Student: The target is a bacterial ArsR family transcriptional regulator: MNTRNMILICKALSDTKRLEIVQILSDGEKCGCKILDKFNITQPTLSHHMKILVDCGLVNDRKEGKWHHYSLNKKVIREASSFIEALGK

The starting design is a 79-residue minibinder: SDELRRMFEEARRRGTAALAALEVAKEALRRGTRESVERFERVAEDYVRRNPVPDEEVNAVRIFIALAAAVFERRRRAQ

Predicted complex (target, then binder):
Amino acid sequence: MNTRNMILICKALSDTKRLEIVQILSDGEKCGCKILDKFNITQPTLSHHMKILVDCGLVNDRKEGKWHHYSLNKKVIREASSFIEALGK
Amino acid sequence: SDELRRMFEEARRRGTAALAALEVAKEALRRGTRESVERFERVAEDYVRRNPVPDEEVNAVRIFIALAAAVFERRRRAQ
Repeated sequence: MNTRNMILICKALSDTKRLEIVQILSDGEKCGCKILDKFNITQPTLSHHMKILVDCGLVNDRKEGKWHHYSLNKKVIREASSFIEALGK
Repeated sequence: SDELRRMFEEARRRGTAALAALEVAKEALRRGTRESVERFERVAEDYVRRNPVPDEEVNAVRIFIALAAAVFERRRRAQ
């Protein structure tokens, strides 16, 4: 985990909606449609948030035809946790 | 002292406010005192209040302030 990637992760989590999305995905993979229904947001708004979460590495996007299935990248989560625990050591 | 403030300002010249906050948070935690962590918080917060910093950067800076405090307390309790 490098400094640039950690900053991208912190920026991604600096939004209430994106933090809630990450919390929902902690239960497992969810389709984009379920996320839309849960938050009552528009598709362009969801796409914006998911791009940020995917680009920083926190979320994987698995395409199945036209459907997007999102899940947490557990390796990235573990790396971020290790980075935080090692600050200033 | 003003060392952490000078470090923050120097790091800010090389990159973003969020990068500067992370670099100085690392140094404050390396020093490992409550004073250094509280000084980092004051320096970083003063900077984002007094300068034009994009909202996402302000939020990231404040996350690093909170993380530095949390890491310090966890390490202190583990001793």

How does it sit on the target?

Tutor: It has no reliable placement. Every structure and binding outcome here comes from computation rather than measurement.

Student: Would I63V be a step backward for this binder?

Tutor: Yes, predicted binding worsens. Valine trims a carbon from this side chain in binder helix 4, but neither design docks convincingly, so contacts cannot explain the loss. The start remains our reference, the best design so far.

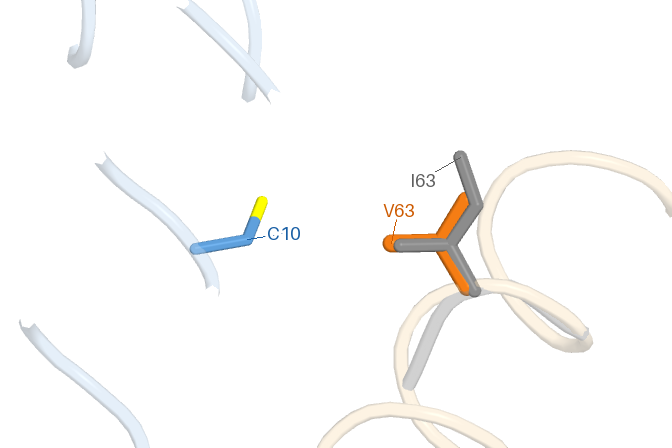
Binder substitution I63V is overlaid near target C10, with the old side chain gray, the new one orange and target residues blue. Dashes in these pictures mark polar contacts in a single prediction; the text follows the consensus of the predictions, so the two can differ.

Student: Suppose I63Y were present. Would this become a poorer binder?

Tutor: Yes, a poorer one in the prediction. Tyrosine brings a bulky ring and a hydroxyl to the same position, and the placement stays uncertain.

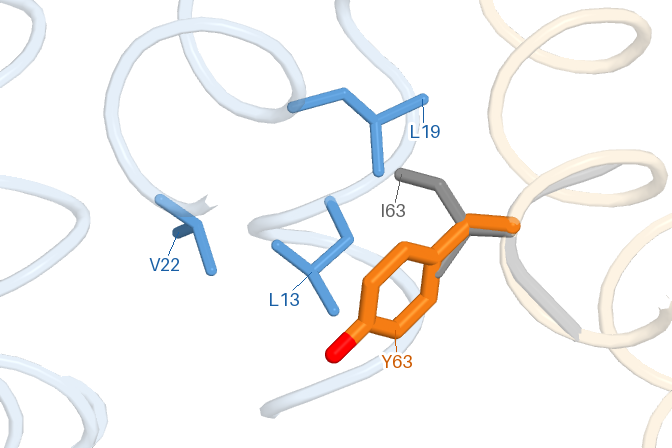
Binder I63Y is overlaid near target L13, L19 and V22.

Student: Is complex formation favoured or disfavoured by R30I?

Tutor: Disfavoured, as modelled. Binder helix 2 trades a positive charge for a hydrophobic branch, with no dependable pose before or after to show why that hurts.

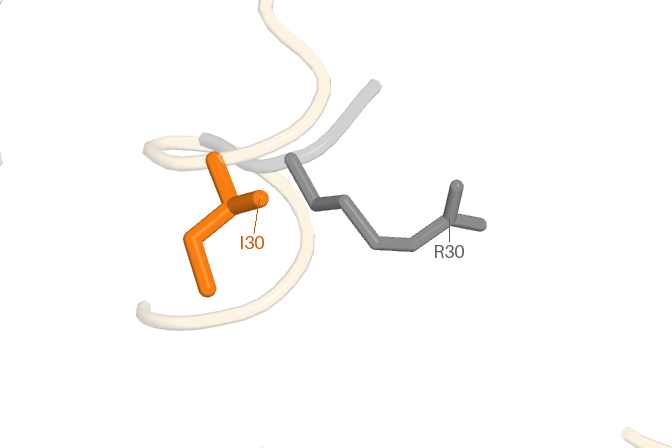
Binder R30I is overlaid, with no target residue near enough to draw.

Student: Would E57W set the binder back?

Tutor: Yes, computed binding weakens. A large aromatic replaces an acid on binder helix 4, and how the proteins meet is still unresolved.

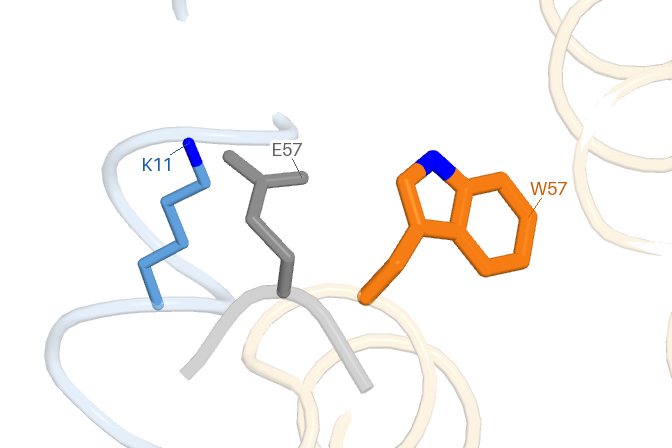
Binder E57W is shown with target K11.

Student: Suppose the binder carried N59G. Would it bind less well?

Tutor: No, it is predicted to bind far better. It now has a credible pose, in which G59 on helix 4 just grazes target S14. Removing the side chain probably lets the helices approach closely. This variant becomes the reference.

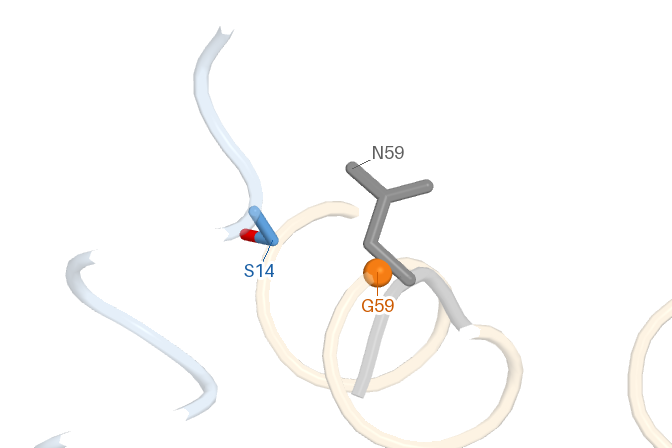
Binder N59G is shown with target S14.

Student: Does adding L19E favour or disfavour the complex?

Tutor: It favours it, by prediction. On binder helix 2, glutamate lies against target I7 as leucine did, and binder L22 now reaches I7 too. Glutamate's carbon stem may preserve the packing while its charged tip suits the surrounding water. The reference now carries L19E+N59G.

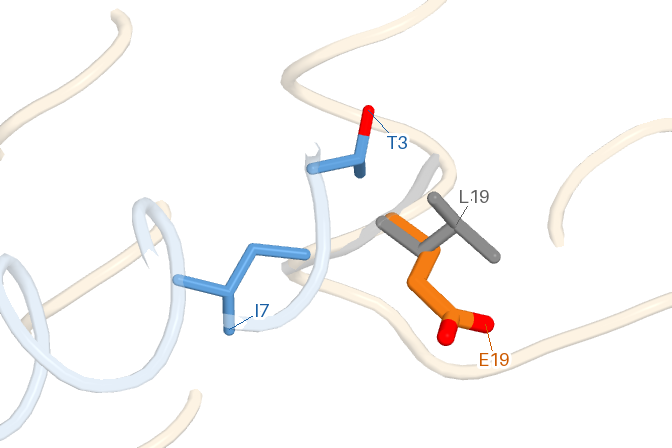
Binder L19E is shown with target T3 and I7.

Student: Would I63F be a step backward?

Tutor: Yes, modelled binding worsens. Binder I63 rests against target C10, L13 and S14, while phenylalanine misses S14. The binder gains a hydrogen bond from its G59 backbone to target S14 and packing from its L67 to target L87, but its E57 and A60 stop packing against target K11 and C10, respectively. The ring seems to shift the wider fit.

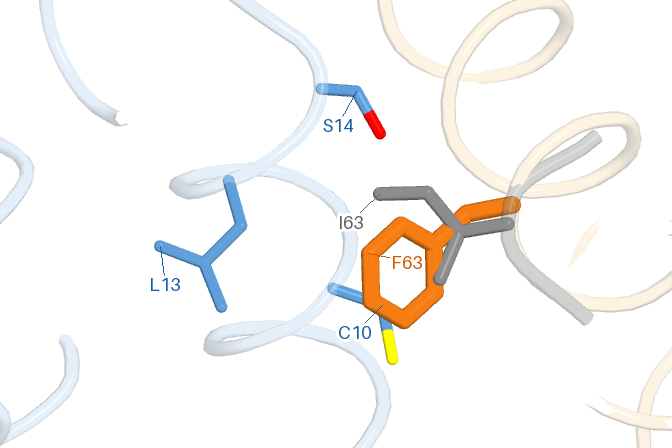
Binder I63F is shown with target C10, L13 and S14.

Student: Suppose R75E were present. Would the binder be poorer?

Tutor: Yes, far poorer in the prediction. R75, on binder helix 4, hydrogen-bonds to the backbone of target E85 and L87 and leans on K89 despite their like charges. With glutamate, no reliable pose remains. It cannot donate those hydrogen bonds, which likely matter more than complementing the lysine's charge.

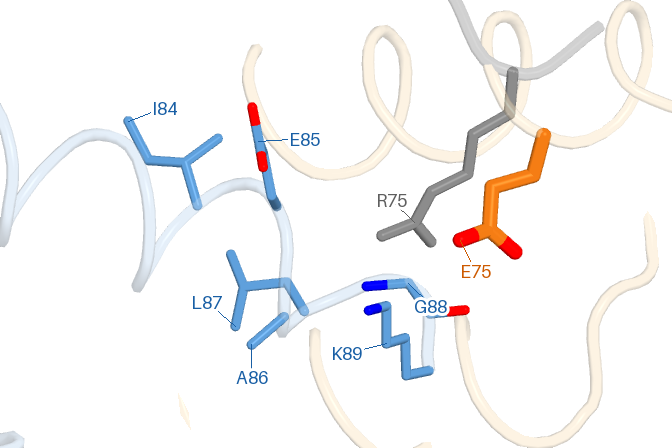
Binder R75E is shown with target residues I84 through K89.

Student: Is complex formation favoured or disfavoured by L67F?

Tutor: Disfavoured, as computed. L67 on binder helix 4 meets target I84, and phenylalanine keeps that contact while adding M6. The contacts don't explain the decline, but they show that touching more of the target need not help.

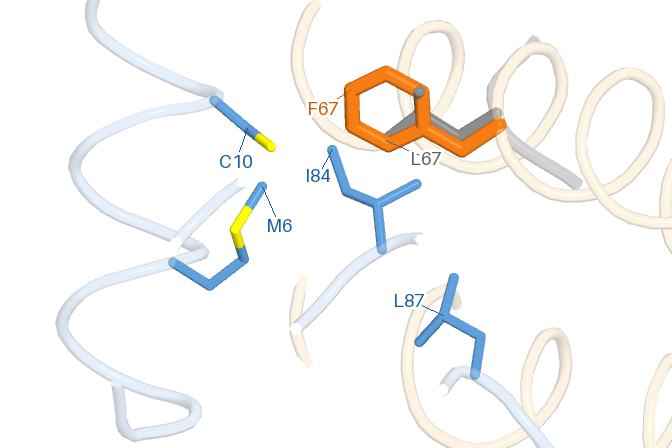
Binder L67F is shown with target M6, C10, I84 and L87.

Student: Would G59S be a setback?

Tutor: Yes, a large one for predicted binding. Binder G59 only brushes target S14, and with serine the docking becomes uncertain, as it is with asparagine. There seems to be too little room for even a small side chain.

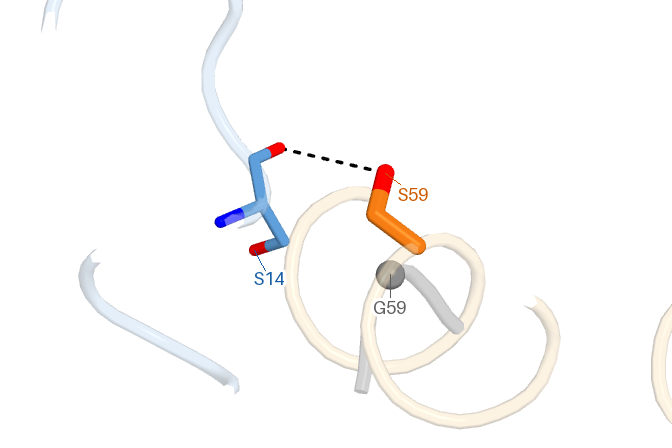
Binder G59S is shown with target S14.

Student: Suppose we had E56D. Would binding suffer?

Tutor: No, it is expected to improve. Either acid on binder helix 4 sits against target K11, but with the shorter aspartate, binder A18 also meets target I7. That suggests a snugger seating of helix 2. The reference becomes L19E+E56D+N59G.

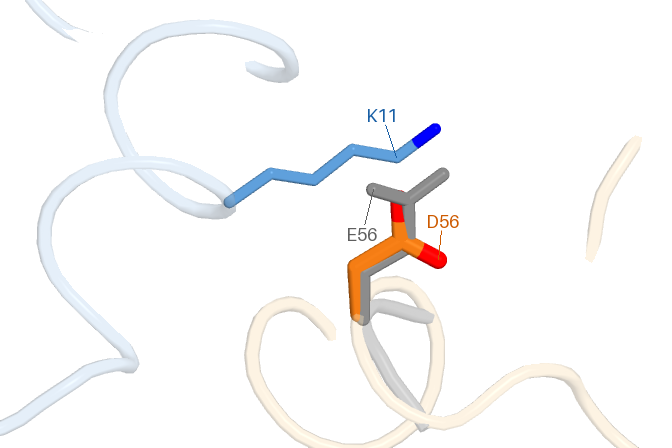
Binder E56D is shown with target K11.

Student: On this reference, does I63F favour or disfavour the complex?

Tutor: The prediction again disfavours it. Phenylalanine keeps target C10 and L13 and gives up S14, while binder L67 gains target L87. Since valine and tyrosine also fare worse in the starting design, isoleucine's size and shape appear to suit this spot.

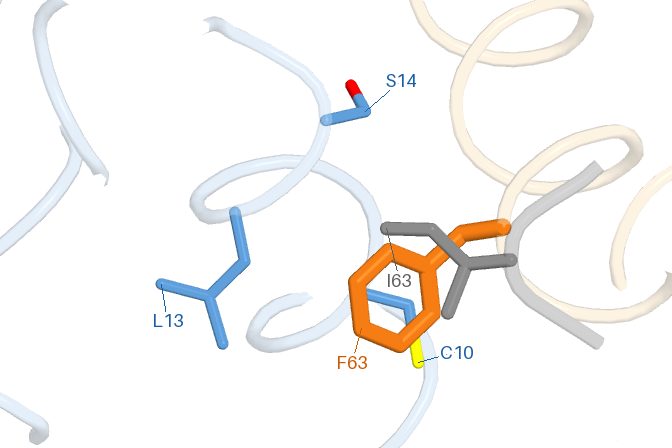
Binder I63F is shown beside target C10, L13 and S14.

Student: Would E19R be a step backward?

Tutor: Yes, predicted binding falls sharply. Binder E19 lies against target I7, whereas the arginine variant has no trustworthy placement. Glutamate beats both leucine and arginine, so charge may matter beside this target helix, which carries the positive K11.

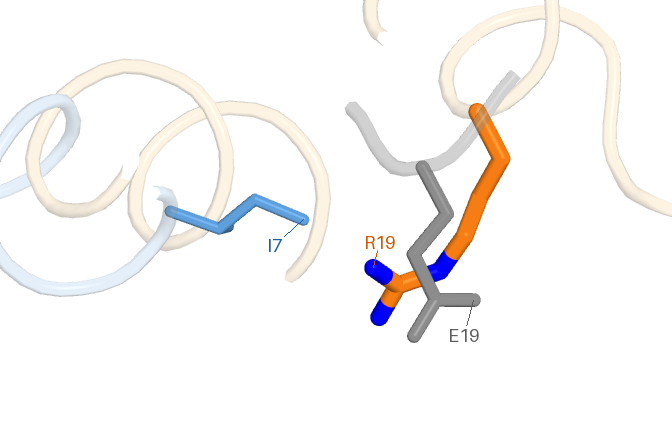
Binder E19R is overlaid near target I7.

Student: Suppose V71Y were present. Would this be a poorer binder?

Tutor: Yes, a much poorer one, as modelled. V71 on binder helix 4 makes only glancing contact with target I84, and tyrosine leaves the pose in doubt. The gap may be too narrow for a ring.

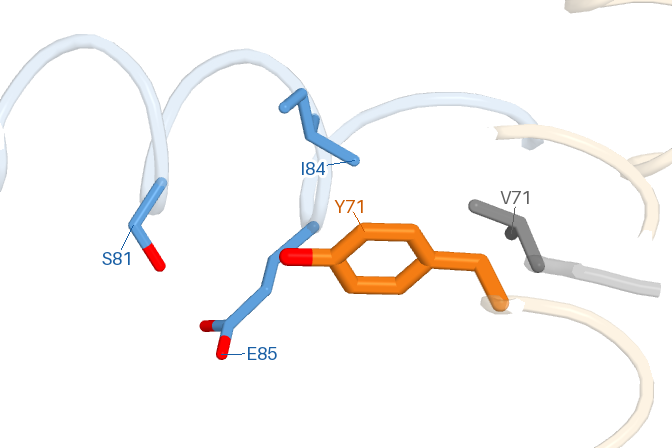
Binder V71Y is shown with target S81, I84 and E85.

Student: Is complex formation favoured or disfavoured by E57P?

Tutor: Strongly disfavoured, by prediction. Binder E57 lies along target K11 and forms a salt bridge with it, but with proline no convincing complex emerges. Proline removes the charge and may also distort helix 4, and this variant cannot separate those effects.

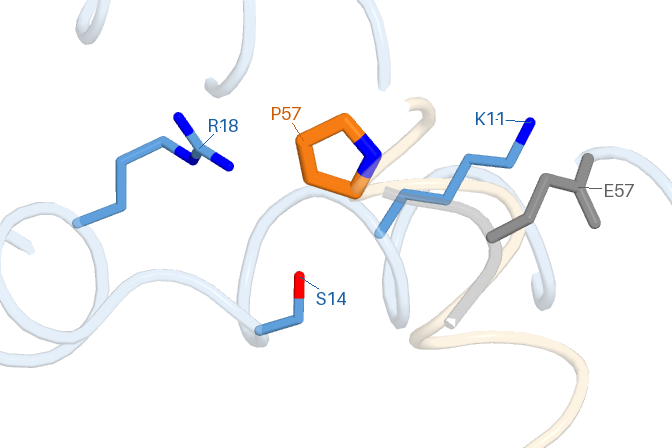
Binder E57P is overlaid near target K11, S14 and R18.

Student: Would E57D move the binder backward?

Tutor: No, predicted binding more or less stands still. Aspartate loses the packing against target K11 but retains the salt bridge, suggesting that charge matters more than length here. The reference keeps E57.

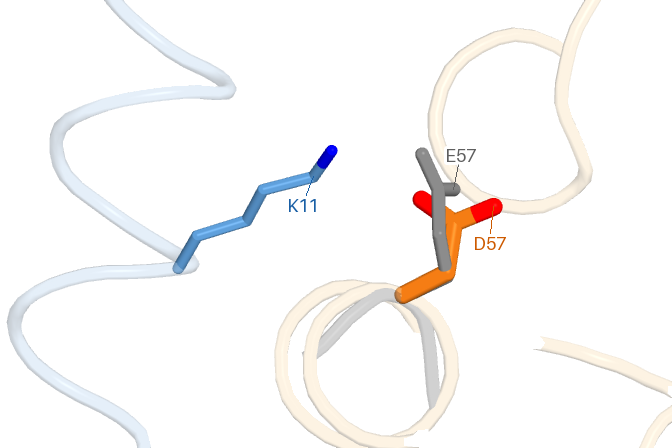
Binder E57D is shown with target K11.

Student: Suppose the binder had G59A. Would it bind more weakly?

Tutor: Yes, far more weakly in the prediction. Alanine skims target S14 as glycine does, but binder I63 loses target L13. Even a methyl group may wedge the helices apart, consistent with the serine and asparagine results.

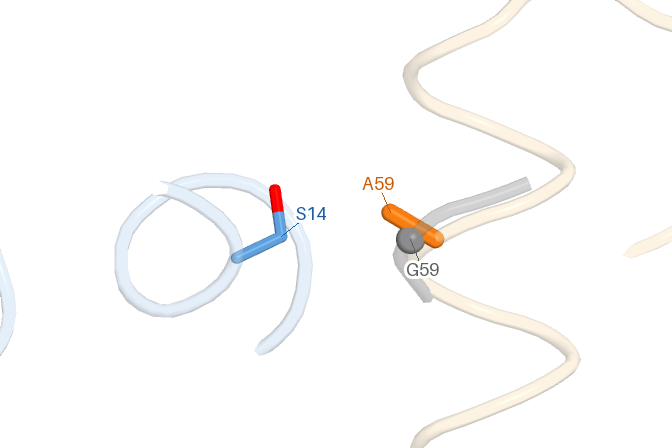
Binder G59A is shown with target S14.

Student: Which design comes out best overall?

Tutor: L19E+E56D+N59G, which has a confidently modelled interface and is predicted to bind far better than the start: SDELRRMFEEARRRGTAAEAALEVAKEALRRGTRESVERFERVAEDYVRRNPVPDDEVGAVRIFIALAAAVFERRRRAQ

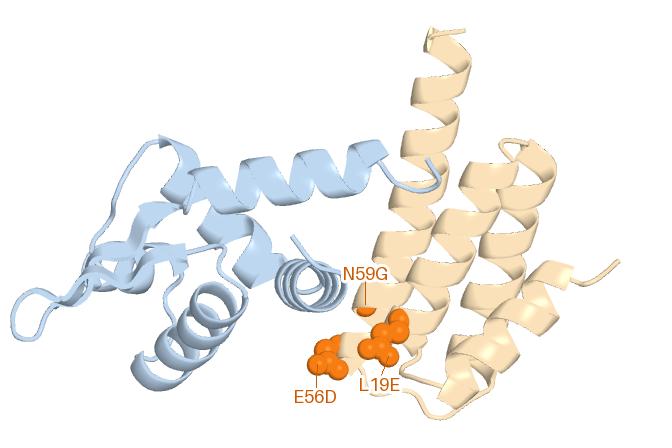
The whole complex shows the target in pale blue and the binder in pale orange, with orange spheres marking L19E+E56D+N59G.

Student: So what does this target want from a binder?

Tutor: The predictions favour a pair of helices covering its largely hydrophobic patch. From binder helix 2, A18, E19 and L22 gather around target I7, with L22 also reaching T3 and F83. Binder K26 and L29 cover target L87, and binder R30 meets G88. From helix 4, A60, I63 and F64 surround target C10, and L67 meets I84.

Around that core, they favour acids at binder positions 56 and 57 facing target K11, with aspartate preferred at 56 and either acid serving at 57. They also favour glutamate at binder position 19, arginine at 75 to hydrogen-bond with the target's tail, and glycine at 59, opposite target S14.

In the binder, they disfavour every side chain tried at 59, aromatic replacements at 63, 67 and 71, proline at 57, and charge reversal at 19 or 75.